# Side-chain changes in an antibody Fv directed at a dehydratase

The target was a dehydratase from Pseudomonadota.

Target sequence: MQFVIDPAHPCLPGHFPGHPIVPGVVLLDRVVEAIEADAGPLHGVRLPQVKFLQPLHPGEVARIELDGAAPRWRFRVMRDDVLLASGDVVAGGAP

Starting Fv, numbered sequentially along each chain: VH: QVQLQQSGAELVKPGASVKLSCTPSGFKYPVSIIQWVKQRPEQGLEWIGRIDPSSGKTKYDPKFQGKATITADTSSNTAYLQLSSLTSEDTAVYYCASDWAFEVSTNFLYYWGQGTTVTVSS VL: DIEMTQSPSSLGVSVGEKVTMSCKSSQNLLLPTNNRYNLAWYQQKPGQSPKLLIYWASTRASGVPDRFTGTGSGTDFTLTISSVKAEDLAVYYCQQGFGGILTFGAGTKLELK

Here is the predicted structure of the unmutated complex.
Amino acid sequence: MQFVIDPAHPCLPGHFPGHPIVPGVVLLDRVVEAIEADAGPLHGVRLPQVKFLQPLHPGEVARIELDGAAPRWRFRVMRDDVLLASGDVVAGGAP
Amino acid sequence: QVQLQQSGAELVKPGASVKLSCTPSGFKYPVSIIQWVKQRPEQGLEWIGRIDPSSGKTKYDPKFQGKATITADTSSNTAYLQLSSLTSEDTAVYYCASDWAFEVSTNFLYYWGQGTTVTVSS
Amino acid sequence: DIEMTQSPSSLGVSVGEKVTMSCKSSQNLLLPTNNRYNLAWYQQKPGQSPKLLIYWASTRASGVPDRFTGTGSGTDFTLTISSVKAEDLAVYYCQQGFGGILTFGAGTKLELK
Repeated sequence: MQFVIDPAHPCLPGHFPGHPIVPGVVLLDRVVEAIEADAGPLHGVRLPQVKFLQPLHPGEVARIELDGAAPRWRFRVMRDDVLLASGDVVAGGAP
Repeated sequence: QVQLQQSGAELVKPGASVKLSCTPSGFKYPVSIIQWVKQRPEQGLEWIGRIDPSSGKTKYDPKFQGKATITADTSSNTAYLQLSSLTSEDTAVYYCASDWAFEVSTNFLYYWGQGTTVTVSS
Repeated sequence: DIEMTQSPSSLGVSVGEKVTMSCKSSQNLLLPTNNRYNLAWYQQKPGQSPKLLIYWASTRASGVPDRFTGTGSGTDFTLTISSVKAEDLAVYYCQQGFGGILTFGAGTKLELK
């Protein structure tokens, strides 16, 4: 699954003007959205191990690679063959 | 000009197969998920399935299992819909559609192709 | 699997009238992580491809006029056209997409009297 953050996106101007970097929380929101788009709604989401290895710039195409199934997924955020971020997403069922 | 370009109309005989194509054109960024939708004459919309062209991963509506096969060419980001063992029930317009290009898929269909008419006639 | 029920199946109106149409799902469409509903509305004019009108139940897509309003919560959703224009003659479909499985309602056909 691929995504891009539009260079004109409102959340970017306040972070390093002139050389914007996509905030880590935005990357993680996209990962959770990708899981939900494939697996349905998630409850009690935790991200126990997240590593940010390289920045993503606006306008760059990112790819989300997912392994696993409910309640635990592993993710990698890639730019071409470069690993940008990795970690786990763990869902807890809400009774 | 942004569009999903679909292959031309098909007139085919019962029992045959057909392969339809959908190619994104004019997009500043690549589309993520390509979806296929069937619409029989004067009828509603039926979701067939989808493909992630970057992985080849597919999902189908159970009623199209065995009828439809969705594939993609990752180099061109072109998706294909193959329909097998055609009957009169397969006479329809087939749309490809894609989610919002600037965000990860939320399964909302922001871009639609022009549709490909398949007519199954003896 | 989630069923989507639209009503009425067709609706006759005059230009300038307010129109309301219903979409009901068999399950709650709330997405807990962002507190938005996984529901979209599409307009399909005669001879044309469908066009996205509303997503997340209430957000208008780019270029959609203010007269189109999506409301609702849980399992019950409404599309309202505040003052119908002749160009609004179309079939309107609701759609959900949980688990990557899309389901459309049967549509509401809007006809001018």

All structures and effects on binding described here were computed, not measured.

## 1. Heavy-chain Arg50Gln and light-chain Gly100Asp

With the starting Fv as the template, heavy-chain Arg50Gln and light-chain Gly100Asp were together expected to reduce affinity greatly. Heavy-chain Arg50 in CDR-H2 had formed a salt bridge with target Asp38, and light-chain Gly100 in CDR-L3 a backbone-to-backbone hydrogen bond with target Ala37. The design could not be placed reliably on the target, so its new contacts were unknown. Removing a positive charge and adding a negative one near Asp38 plausibly made the surfaces less compatible. The template was kept.

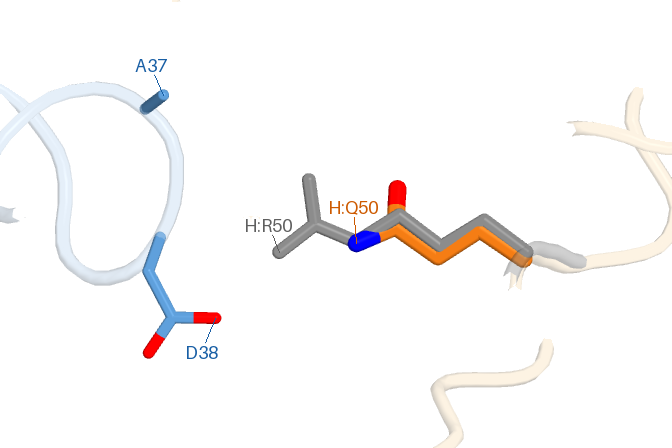
Heavy-chain Arg50Gln, overlaid on the template's pose, is shown near target Ala37 and Asp38, with the old side chain gray, the new one orange and target residues blue. Each close-up shows one of several predicted models, with close polar atoms joined by dashes; the description keeps to bonds found in a majority of the models.

## 2. Heavy-chain Ser32Glu and Ser54Thr

Heavy-chain Ser32Glu combined with Ser54Thr was expected to reduce affinity sharply. Ser32 in CDR-H1 had hydrogen-bonded to the backbone of target Gln2, while Ser54 in CDR-H2 had bonded to the backbone of target Met1 and rested against Gln2. No dependable model of the new complex emerged. The changes may have disturbed the fit around the target's N-terminus, but neither could be blamed individually, and both were discarded.

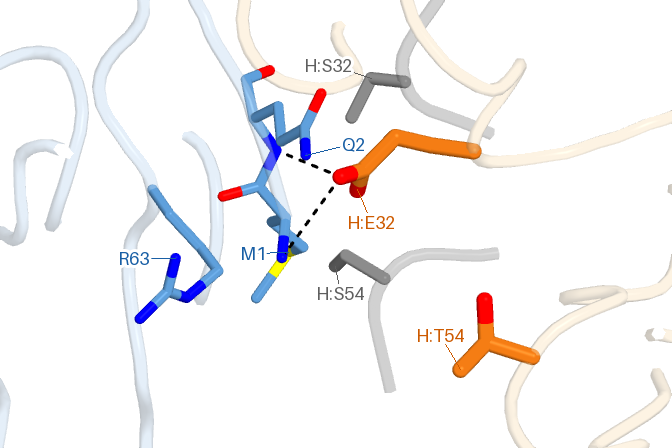
Heavy-chain Ser32Glu and Ser54Thr are shown with target Met1, Gln2 and Arg63.

## 3. Heavy-chain Ser105Val and light-chain Asn34Arg

The design carrying heavy-chain Ser105Val and light-chain Asn34Arg was expected to enhance affinity. In CDR-H3, the serine had only grazed the target, whereas the valine packed against target Met1. In CDR-L1, the asparagine had made no lasting contact, whereas the arginine formed salt bridges with target Glu33 and Glu36. Added hydrophobic contact and charge pairing with this acidic helix probably outweighed some packing lost by light-chain Leu31 and Thr33. This design became the template.

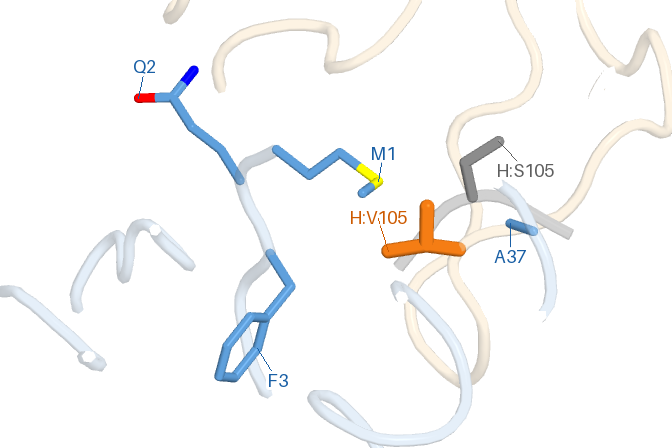
Heavy-chain Ser105Val is shown with target Met1, Gln2, Phe3 and Ala37.

## 4. Light-chain Thr33His and Gly100Arg

Light-chain Thr33His and Gly100Arg were jointly expected to reduce affinity. Thr33 had hydrogen-bonded to target Glu36 and packed against it and Leu42; the histidine lay against target Val32 and Val45 without that bond. The arginine gave up the glycine's backbone bond to target Ala37 and scarcely reached Asp38. Losing two hydrogen bonds may have cost more than new packing elsewhere returned. Neither change was retained.

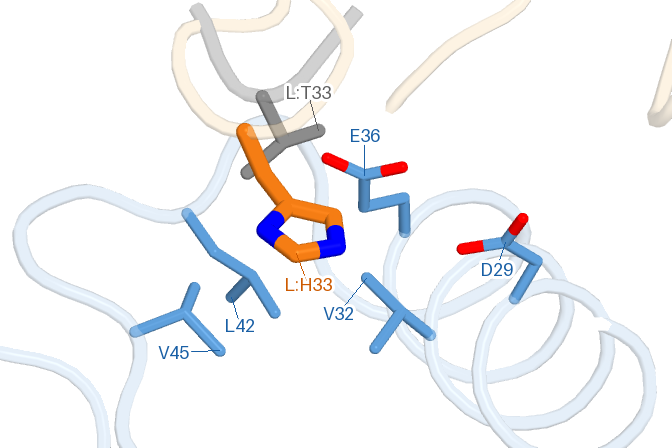
Light-chain Thr33His is shown with target Asp29, Val32, Glu36, Leu42 and Val45.

## 5. Heavy-chain Lys59Asn and light-chain Arg34His

Pairing heavy-chain Lys59Asn with light-chain Arg34His was expected to reduce affinity substantially. The CDR-H2 lysine had held target Asp38 through a salt bridge and a hydrogen bond to its backbone, but the asparagine made only marginal contact. The histidine still packed against target Glu33 but lost both of the arginine's salt bridges, and heavy-chain Val105 no longer packed against target Met1. Weaker charge pairing at two acidic sites was the likely cause. The template remained design 3.

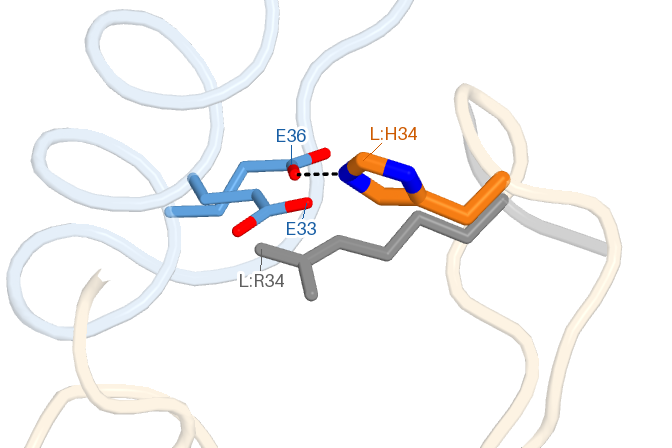
Light-chain Arg34His is shown with target Glu33 and Glu36.

## 6. Heavy-chain Tyr29Ser and light-chain Gly100Ser

For heavy-chain Tyr29Ser with light-chain Gly100Ser, a large reduction in affinity was expected. The CDR-H1 tyrosine had spanned target Val4 and Gly59, while its replacement reached only Val4. Light-chain Ser100 exchanged the glycine's bond to target Ala37 for one to the backbone of Asp38, and heavy-chain Asn107 also lost its bond to Ala37. This suggested that even a small side chain at light-chain position 100 could unsettle the fit at the end of the helix, although that change was not tested alone. Both changes were dropped.

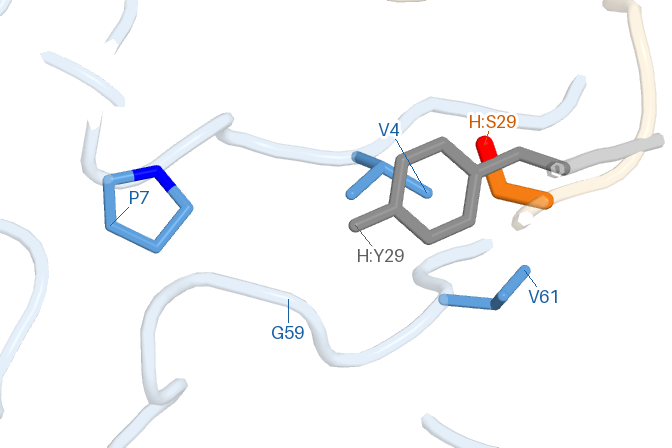
Heavy-chain Tyr29Ser is shown with target Val4, Pro7, Gly59 and Val61.

## 7. Heavy-chain Ser32Asn and Leu109Gly

Together, heavy-chain Ser32Asn and Leu109Gly were expected to enhance affinity. The asparagine preserved the serine's hydrogen bond to the backbone of target Gln2 and added packing against Met1 and Gln2, consistent with a slightly larger polar group filling the space better. Heavy-chain position 109 in CDR-H3 had no persistent target contact before or after, so the contacts could not explain any contribution it made. Both changes entered the template.

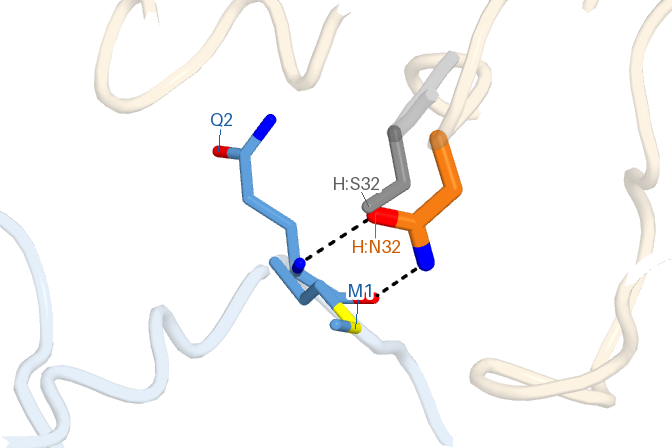
Heavy-chain Ser32Asn is shown with target Met1 and Gln2.

## 8. Heavy-chain Asp52Asn and Phe102Tyr

Introducing heavy-chain Asp52Asn and Phe102Tyr was expected to reduce affinity. Asp52 in CDR-H2 had packed against target Met1 and bonded to its backbone, and Phe102 in CDR-H3 had packed against target Asp6. Both replacements merely brushed the target. Heavy-chain Ser54 also lost its hold on target Met1 and Gln2, as did heavy-chain Tyr29 on target Gly59. A carboxylate may suit the N-terminal amino group better than a neutral amide does, though the added tyrosine hydroxyl could also have interfered. The template was unchanged.

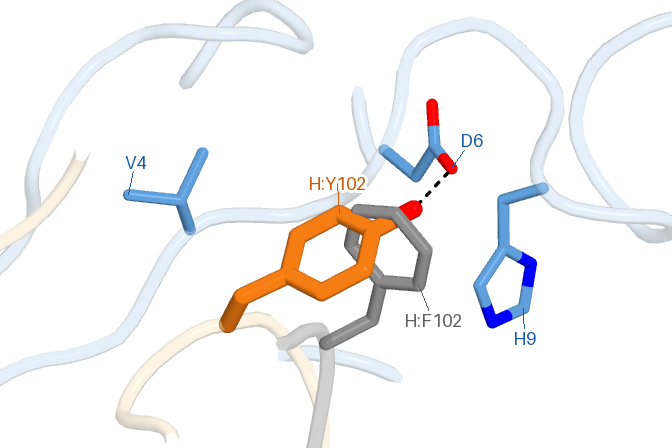
Heavy-chain Phe102Tyr is shown with target Val4, Asp6 and His9.

## 9. Heavy-chain Tyr29Val and light-chain Thr33Met

Heavy-chain Tyr29Val and light-chain Thr33Met were expected to leave affinity about the same. The valine kept contact with target Val4 but not Gly59, and heavy-chain Phe102 gained packing against Val4. The methionine lost the threonine's hydrogen bond to target Glu36 but added Val32 to the existing contacts with Leu42 and Val45. Fuller coverage of this hydrophobic patch may have balanced the losses. The design was not adopted.

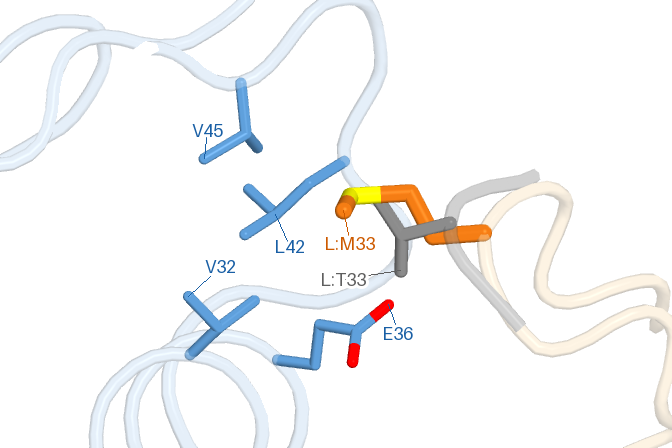
Light-chain Thr33Met is shown with target Val32, Glu36, Leu42 and Val45.

## 10. Heavy-chain Lys28Arg and light-chain Gly99Ala

With heavy-chain Lys28Arg and light-chain Gly99Ala, little difference in affinity was expected. The CDR-H1 lysine had only skimmed target Asp6, and the arginine found no stable partner. In CDR-L3, the glycine had lain loosely along target Glu36 to Gly40, whereas the alanine packed against Ala39. One added methyl contact was apparently too little to shift the result for the pair, and design 7 stayed the template.

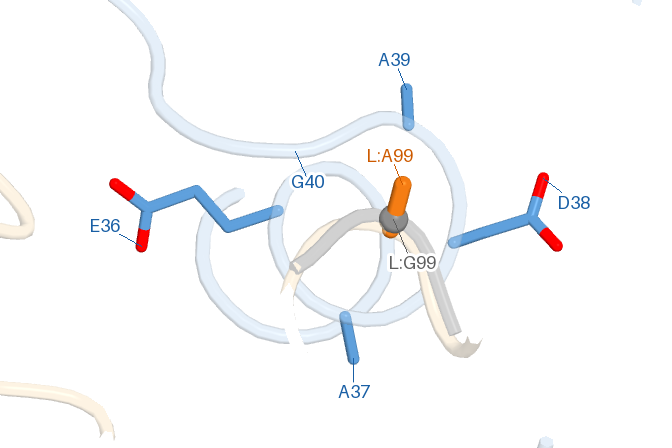
Light-chain Gly99Ala is shown with target Glu36 through Gly40.

## 11. Heavy-chain Glu103Ile and Val104Thr

The adjacent heavy-chain changes Glu103Ile and Val104Thr were expected to have essentially no effect on affinity. In the template, both CDR-H3 residues had made only faint contact with target Arg30 and Glu33. The isoleucine had no consistent contact, the threonine packed against target Glu33, and heavy-chain Phe102 gained contact with target Val4. There seemed to be little to lose at these positions in this template, and little was gained. Neither change was carried forward.

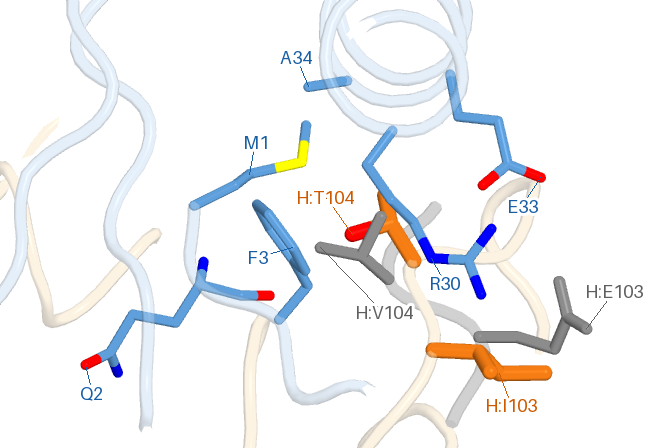
Heavy-chain Val104Thr and Glu103Ile are shown with target Met1, Gln2, Phe3, Arg30, Glu33 and Ala34.

## 12. Heavy-chain Lys59Asn and Val105Asn

Heavy-chain Lys59Asn, now paired with Val105Asn, was expected to reduce affinity greatly. Asn59 hydrogen-bonded to target Asp38 but could not replace the lysine's salt bridge. Heavy-chain Val105 had packed against target Ala37, whereas Asn105 lay against target Glu33, and heavy-chain Asn107 lost its bond to the Ala37 backbone. Both designs containing Lys59Asn fared very poorly, which pointed to a need for positive charge there, although each included a second change. The template was retained.

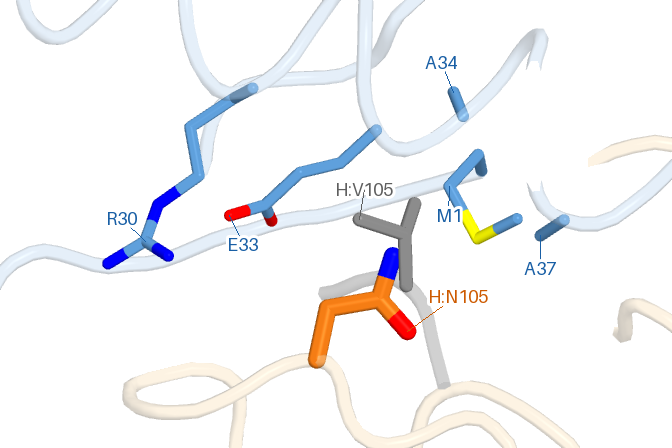
Heavy-chain Val105Asn is shown with target Met1, Arg30, Glu33, Ala34 and Ala37.

## 13. Light-chain Thr33Tyr and Gly99Ala

Light-chain Thr33Tyr combined with Gly99Ala was expected to enhance affinity. The threonine had bonded to target Glu36 and touched Leu42 and Val45. The tyrosine packed against target Asp29, Val32, Glu33 and Val45, hydrogen-bonded to Asp29, and bonded through its own backbone to Glu36. The alanine again met target Ala39, and light-chain Leu31 regained contact with target Glu36.

Because Gly99Ala had been part of a neutral pair in design 10, the tyrosine was the likelier source of the gain. Its ring and hydroxyl appeared well matched to a hydrophobic patch with an acidic rim. Both changes passed into the template.

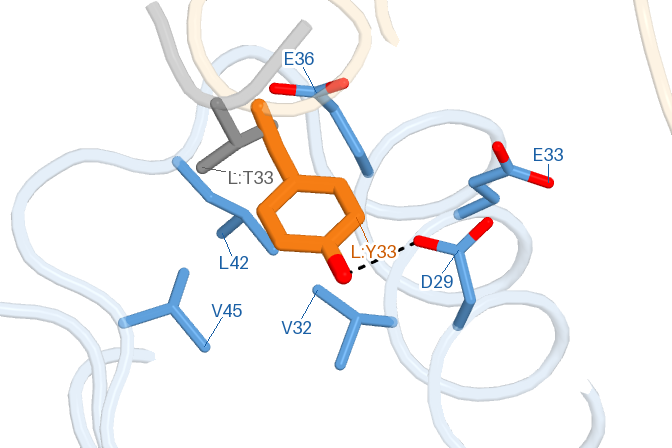
Light-chain Thr33Tyr is shown with target Asp29, Val32, Glu33, Glu36, Leu42 and Val45.

## 14. Heavy-chain Asn32Thr and light-chain Ala99Phe

The design with heavy-chain Asn32Thr and light-chain Ala99Phe was expected to reduce affinity. The threonine still touched target Gln2 but lacked the asparagine's hydrogen bond to its backbone. The phenylalanine extended the alanine's contact from target Ala39 to Gly40 and Pro41. However, heavy-chain Asp52, heavy-chain Ser54 and light-chain Tyr33 lost packing against target Met1, Arg63 and Glu33, respectively. The larger ring apparently did not compensate for these losses, and the design was set aside.

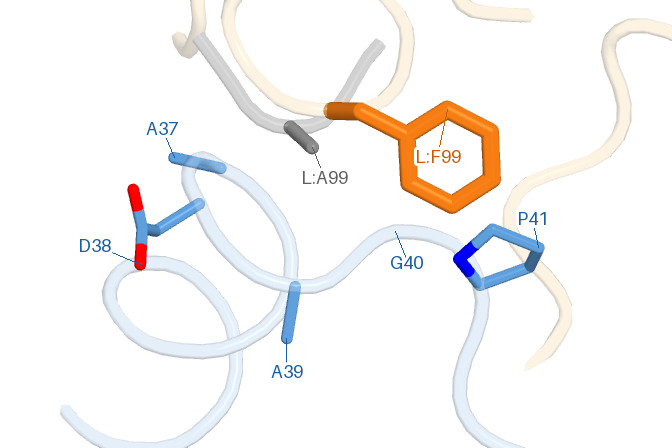
Light-chain Ala99Phe is shown with target Ala37 through Pro41.

## 15. Heavy-chain Asp52Glu and light-chain Tyr33Asp

Heavy-chain Asp52Glu with light-chain Tyr33Asp was expected to reduce affinity severely. The longer glutamate kept the hydrogen bond to target Met1 but not the packing, and neighboring heavy-chain Ser54 lost its contacts with target Met1 and Gln2. Light-chain Asp33 gave up the tyrosine's interactions and only grazed target Leu42, His43 and Val45. A short, negative side chain was probably ill suited to this hydrophobic and acidic surface. A new salt bridge from light-chain Arg34 to target Asp29 did not rescue the design, and the template stood.

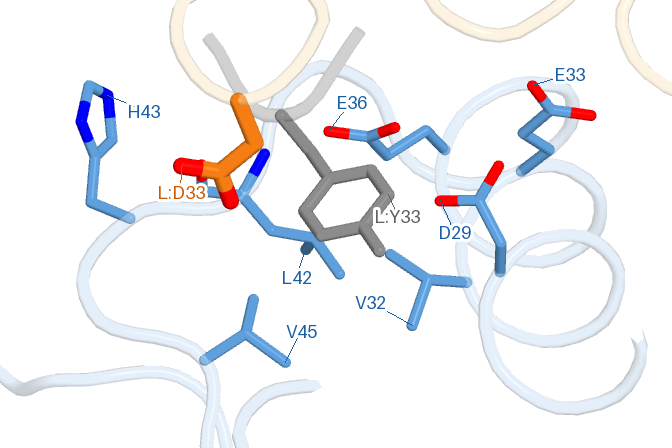
Light-chain Tyr33Asp is shown with target Asp29, Val32, Glu33, Glu36, Leu42, His43 and Val45.

## Final design and target preferences

Design 13 was the best overall and had a confidently modelled interface. Its heavy-chain changes Ser32Asn, Ser105Val and Leu109Gly and light-chain changes Thr33Tyr, Asn34Arg and Gly99Ala were together expected to enhance affinity greatly over the starting Fv.

Final sequence: VH: QVQLQQSGAELVKPGASVKLSCTPSGFKYPVNIIQWVKQRPEQGLEWIGRIDPSSGKTKYDPKFQGKATITADTSSNTAYLQLSSLTSEDTAVYYCASDWAFEVVTNFGYYWGQGTTVTVSS VL: DIEMTQSPSSLGVSVGEKVTMSCKSSQNLLLPYRNRYNLAWYQQKPGQSPKLLIYWASTRASGVPDRFTGTGSGTDFTLTISSVKAEDLAVYYCQQGFAGILTFGAGTKLELK

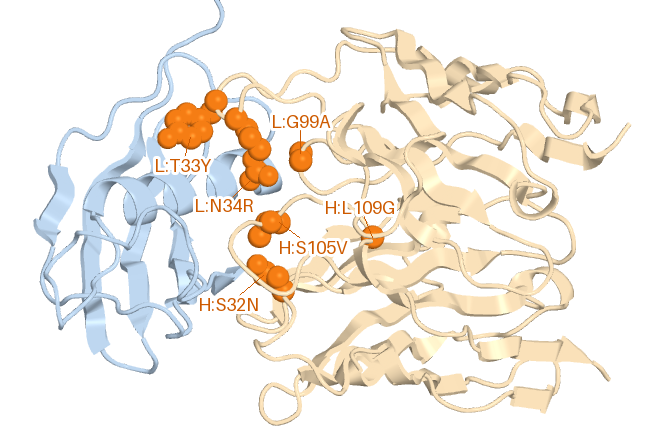
The final complex is shown with the target pale blue, the Fv pale orange and the side chains that differ from the start as orange spheres.

The predictions favored positive charge along the target's acidic helix, with heavy-chain Arg50, Lys57 and Lys59 around target Asp38 and light-chain Arg34 at target Glu33. At the target's N-terminus, they favored compact hydrogen-bonding side chains at heavy-chain Asn32, Asp52 and Ser54, with hydrophobic Val105 against target Met1 and Ala37. In the light chain, they favored an aromatic hydrogen-bonding residue at position 33, a small residue at 99 and glycine at 100, which joined heavy-chain Asn107 in holding the backbone of target Ala37.

Because the changes came in pairs, these preferences remained inferences. Designs fared worse when they removed positive charges facing the helix, placed aspartate or histidine at light-chain position 33, added a side chain at light-chain position 100, or disturbed the hydrogen bonds to the backbone of target Met1 and Gln2.